# A nanobody against a schistosome TSR2 homolog

The target was the pre-rRNA-processing protein TSR2 homolog from Schistosomatidae. Its site was mostly helical, with Leu37, His41, Val45, Phe58 and Tyr62 lying among charged residues such as Glu40, Asp61, Asp65 and Glu66. Every structure and binding outcome here was computed, and none was measured.

Target sequence: MDLFNLYTKKILDSWTALRLGLNQESGGPNTQQKVGLLYEHLPQVILKSKHEDEISDFLEDYLDDELNIICEDNSHEEVARLIYEGLLLFRNKNTHELQDKIDKLTTGCNLNQCLPQDQTTDADDLTCSESDSGSEEDIDME

Starting nanobody: QVQLQESGGGLVQPGGSLRLSCAASGTFRLSMIVGWYRQAPGKERELVASIIRNGVTKYAESVEGRFTISRDNVKNTLYLQMNSLKPEDTAMYYCRDRVSNSWGQGTQVTVSS

Numbering is sequential along each chain, with no antibody scheme. All replacements were in the nanobody's binding loops (CDRs), and each mutant was built on and compared with the running best, initially the starting design.

## 1. Arginine 53 to glutamate

Arg53, in CDR2, formed salt bridges with the target's Asp65 and Glu66. The mutant came out far behind in the prediction. No reliable complex emerged, probably because the charge reversal turned attraction into repulsion.

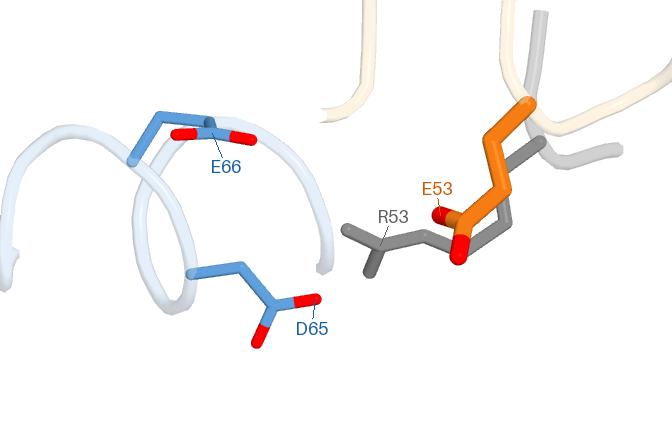
Arginine 53 to glutamate near Asp65 and Glu66, with the old side chain gray, the new one orange and target residues blue. In every panel, a dashed line is a polar contact in that particular model; the discussion ignores those that don't recur across predictions.

## 2. Arginine 98 to methionine

Arg98, in CDR3, packed against the target's Leu37, paired with Glu40 and hydrogen-bonded through its backbone to Gln33. The mutant was predicted to bind more tightly and became the running best.

Methionine kept the Leu37 and Gln33 contacts. The nanobody's Lys58 took over Glu40, and its Ser50 gained a hydrogen bond to the target's His41. A nonpolar chain probably suited Leu37 better.

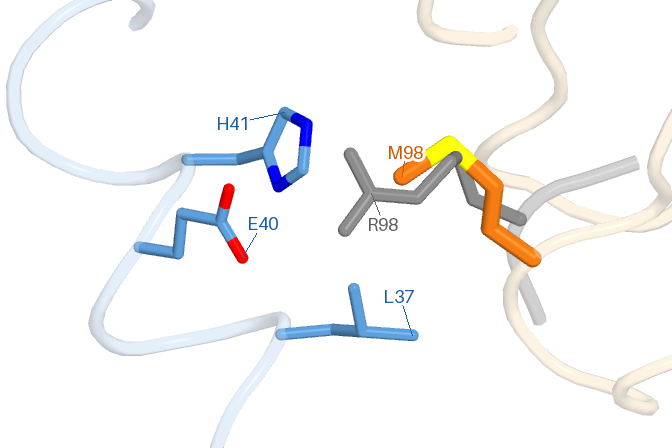
Arginine 98 to methionine, with the target's Leu37, Glu40 and His41.

## 3. Isoleucine 52 to valine, lysine 58 to methionine

In CDR2, Ile52 rested on the target's Phe58, while Lys58 paired with Glu40. The mutant came out ahead in the prediction, and both replacements were carried forward.

Val52 still reached Phe58, and Met58 traded the salt bridge for packing on the target's His41 and Gln44. That packing may have outweighed an exposed ion pair, but neither replacement could be credited separately.

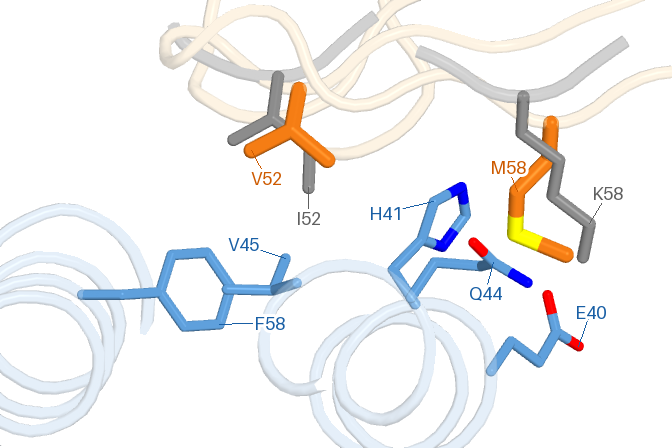
Isoleucine 52 to valine and lysine 58 to methionine, with the target's Glu40, His41, Gln44, Val45 and Phe58.

## 4. Serine 31 to glutamate, serine 50 to glutamate

Ser31, in CDR1, grazed the target's Glu66, and Ser50, in CDR2, packed against and hydrogen-bonded to His41. Predicted binding was much weaker.

Glu31 placed a like charge near Glu66. Glu50 kept the His41 contacts, but the nanobody's Val56 lost the target's Gln44. Repulsion, crowding or both could have been responsible.

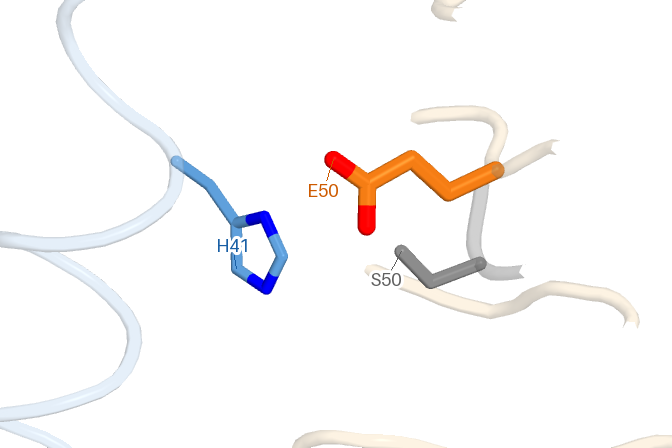
Serine 50 to glutamate, with the target's His41.

## 5. Asparagine 54 to tryptophan, asparagine 101 to glutamine

Asn54, in CDR2, brushed the target's Val45 and Phe58, and Asn101, in CDR3, brushed Asn30 and Gln33. The prediction put this mutant far behind.

Trp54 packed on the target's Asp57, Phe58 and Asp61, and Gln101 on Gln33. The large ring may have shielded the aspartates from water, although its effect was not isolated.

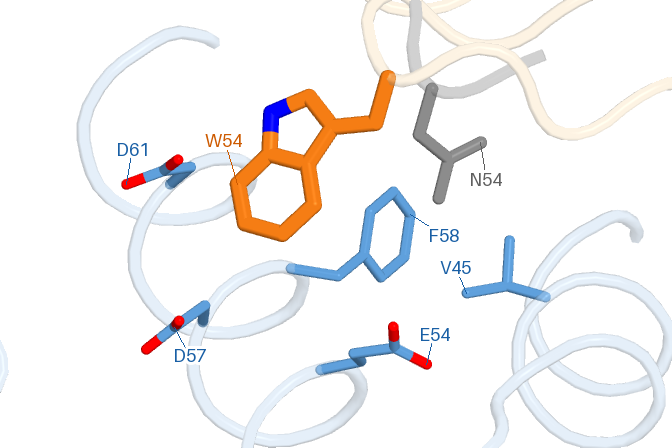
Asparagine 54 to tryptophan, with target residues including Asp57, Phe58 and Asp61.

## 6. Serine 50 to glutamine, serine 100 to lysine

Ser50 bonded to the target's His41, while Ser100, in CDR3, only skimmed Asn30. The mutant was predicted to bind much more weakly.

Gln50 retained the bond and Lys100 found no stable partner. The nanobody's Met58 lost His41, hinting at crowding by glutamine, though lysine may also have contributed.

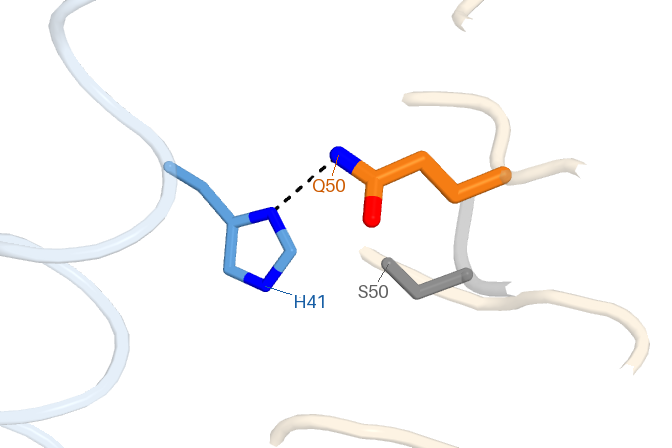
Serine 50 to glutamine, with the target's His41.

## 7. Serine 31 to histidine, isoleucine 33 to tyrosine

In CDR1, Ser31 lay at the fringe of the target's Glu66, and Ile33 packed among Leu37, His41 and Tyr62. Together the replacements came out far behind in the prediction.

Tyr33 added the target's Phe58 to its contacts, and His31 packed on Glu66, which the nanobody's Met32 no longer did. Either ring may have disturbed a close fit.

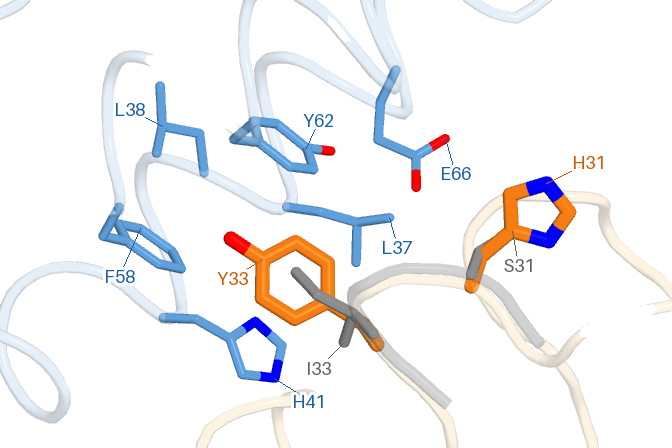
Isoleucine 33 to tyrosine and serine 31 to histidine, with target residues including Leu37, His41, Phe58, Tyr62 and Glu66.

## 8. Serine 100 to asparagine

Ser100 had only marginal contact with the target's Asn30. Predicted binding was essentially unchanged, and serine stayed. Asparagine was equally peripheral, suggesting that either small polar residue would serve.

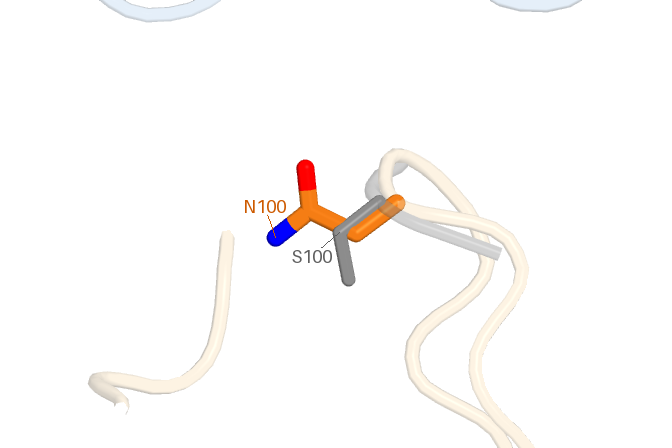
Serine 100 to asparagine, with no target residue close enough to draw.

## 9. Asparagine 54 to tyrosine

Asn54 lightly touched the target's Val45 and Phe58. The mutant came out behind in the prediction. Tyrosine packed on Phe58 and hydrogen-bonded to Asp61, so the contacts did not explain the loss.

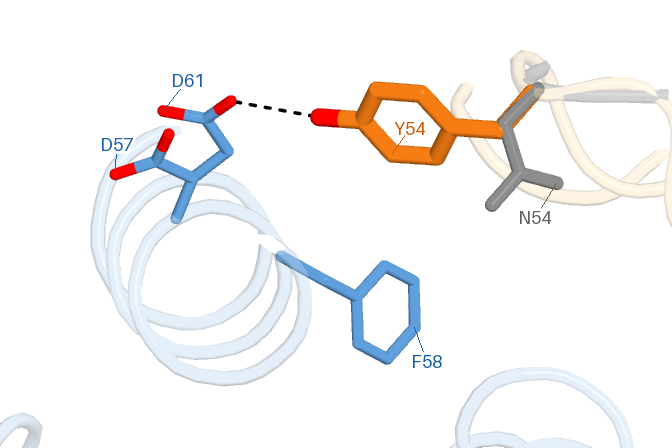
Asparagine 54 to tyrosine, with the old binder laid onto the new pose beside the target's Asp57, Phe58 and Asp61.

## 10. Serine 50 to arginine

Ser50 sat against the target's His41, sharing a hydrogen bond. This mutant was predicted to bind far more weakly.

Arginine kept the bond, and the nanobody's Thr57 and Val99 gained contacts, but its Met58 again lost His41. Acidic, neutral and basic replacements had all appeared in losing mutants, suggesting limited room here, though only arginine was tested alone.

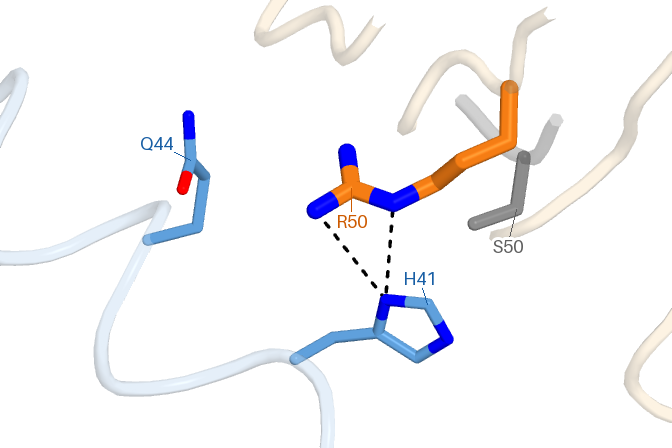
Serine 50 to arginine, with the target's His41 and Gln44.

## 11. Isoleucine 33 to leucine

Ile33 packed among the target's Leu37, His41 and Tyr62. The replacement left the mutant far behind in the prediction.

Leucine kept only His41, and the nanobody's Val56 lost the target's Gln44. Because the two side chains are isomers, the fit probably depended on isoleucine's branching close to the backbone.

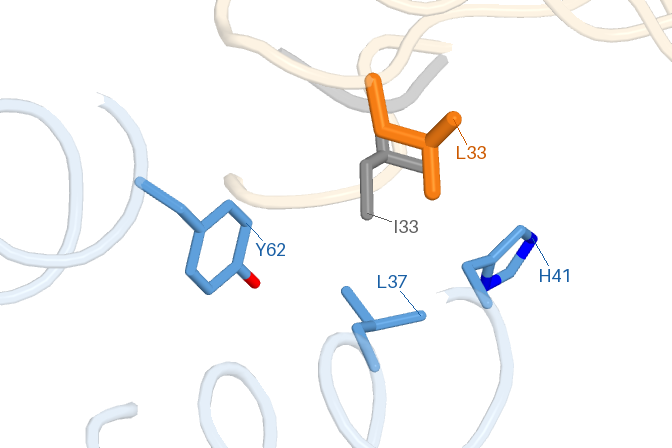
Isoleucine 33 to leucine, with the target's Leu37, His41 and Tyr62.

## 12. Valine 56 to isoleucine

Val56, in CDR2, lay against the target's Gln44, Val45 and Lys48. Predicted binding weakened. Isoleucine touched the same residues, and the nanobody's Thr57 gained hydrogen bonds to Lys48, leaving no evident cause in the contacts.

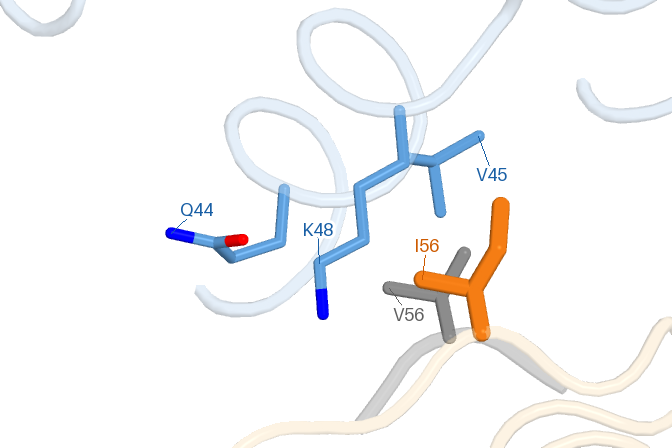
Valine 56 to isoleucine, with the target's Gln44, Val45 and Lys48.

## 13. Methionine 58 to asparagine, valine 99 to glutamate

Met58 covered the target's His41 and Gln44, and Val99, in CDR3, touched Lys34 and Glu66. The mutant came out far behind in the prediction.

It had no dependable pose. Asparagine may have been too short to pack, or glutamate may have been repelled by Glu66.

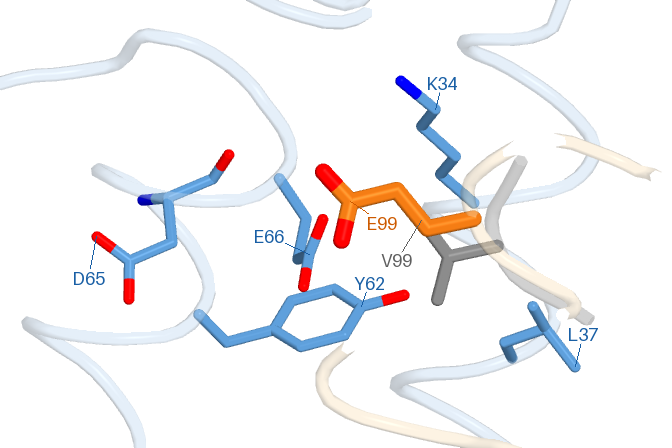
Valine 99 to glutamate, laid onto the earlier design's pose, with the target's Lys34, Leu37, Tyr62, Asp65 and Glu66.

## 14. Isoleucine 33 to leucine, asparagine 54 to tyrosine

Ile33 contacted the target's Leu37, His41 and Tyr62, while Asn54 skirted Val45 and Phe58. The combination was predicted to bind much more weakly. Its position on the target was uncertain, consistent with each replacement having been unfavorable alone.

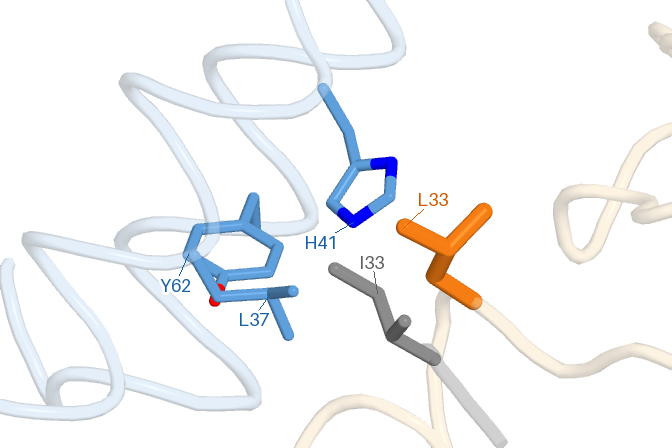
Isoleucine 33 to leucine in the double mutant, with the target's Leu37, His41 and Tyr62.

## 15. Valine 99 to threonine

Val99 packed against the target's Lys34 and Glu66. The mutant came out ahead in the prediction and became the running best.

Threonine kept those contacts and added Leu37 and Tyr62. The nanobody's Ser100 gained a backbone hydrogen bond to the target's Asn30, and its Asn101 packed on Gln33, although its Arg53 lost the Glu66 salt bridge. A valine-like shape bearing a hydroxyl probably suited these partly charged surroundings.

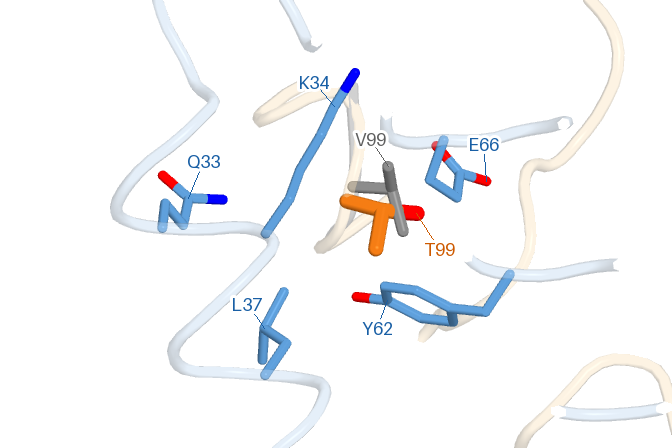
Valine 99 to threonine, with the target's Gln33, Lys34, Leu37, Tyr62 and Glu66.

## 16. Threonine 57 to alanine

Thr57, in CDR2, scarcely reached the target's Gln44. The mutant came out about level in the prediction, and threonine was retained. Alanine made similarly faint contact, so this side chain probably contributed little.

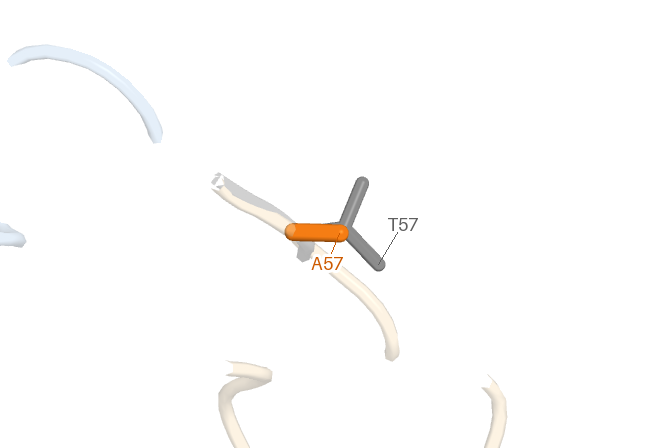
Threonine 57 to alanine, with no target residue near enough to draw.

## 17. Methionine 58 to arginine

Met58 packed on the target's His41 and Gln44. The mutant was predicted to bind more weakly.

Arginine kept that packing and added a salt bridge with Glu40. Its cost in lost hydration may have exceeded that gain, in keeping with the earlier departure from lysine.

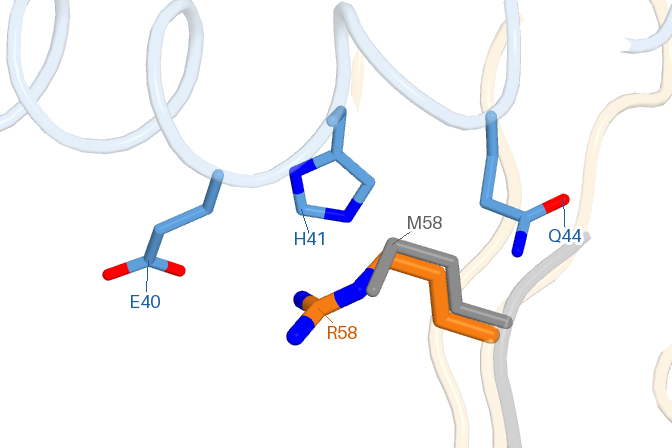
Methionine 58 to arginine, with the target's Glu40, His41 and Gln44.

## What the predictions favored

The overall best was mutant 15, carrying Val52, Met58, Met98 and Thr99. It had a confidently modelled interface and came out far ahead of the starting design in the prediction.

Final nanobody: QVQLQESGGGLVQPGGSLRLSCAASGTFRLSMIVGWYRQAPGKERELVASIVRNGVTMYAESVEGRFTISRDNVKNTLYLQMNSLKPEDTAMYYCRDMTSNSWGQGTQVTVSS

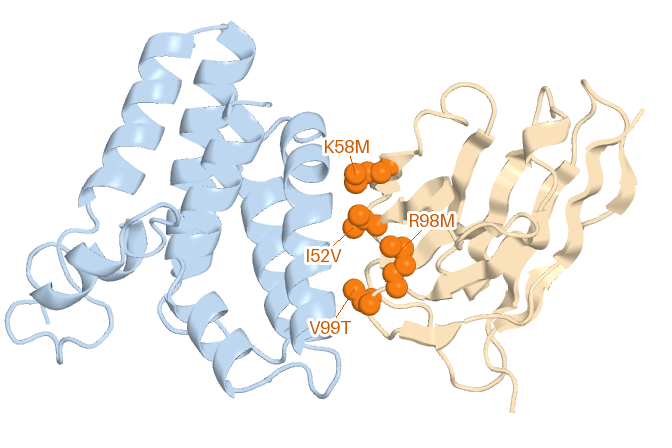
The final complex, with the target pale blue, the nanobody pale orange and side chains that differ from the start as orange spheres.

The predictions favored closely fitted nonpolar side chains across the target's helices: the nanobody's Ile33 among Leu37, His41 and Tyr62, Val52 on His41 and Phe58, Val56 on Gln44, Val45 and Lys48, Met58 on His41 and Gln44, and Met98 on Leu37. Its Met32, never varied, lay on the target's Phe58, Asp61, Tyr62 and Glu66.

Polar groups were favored at particular places: a small Ser50 against the target's His41, Thr99 beside Lys34 and Glu66, and a positive Arg53 facing Asp65. Nanobody positions 57 and 100 tolerated the modest replacements tried.

The predictions argued against acidic side chains near the target's Asp65 and Glu66, and against arginines added or kept to reach Glu40. On the nanobody, they also disfavored extra bulk at positions 50, 54 and 56 and any tested departure from isoleucine at 33, even when new contacts appeared.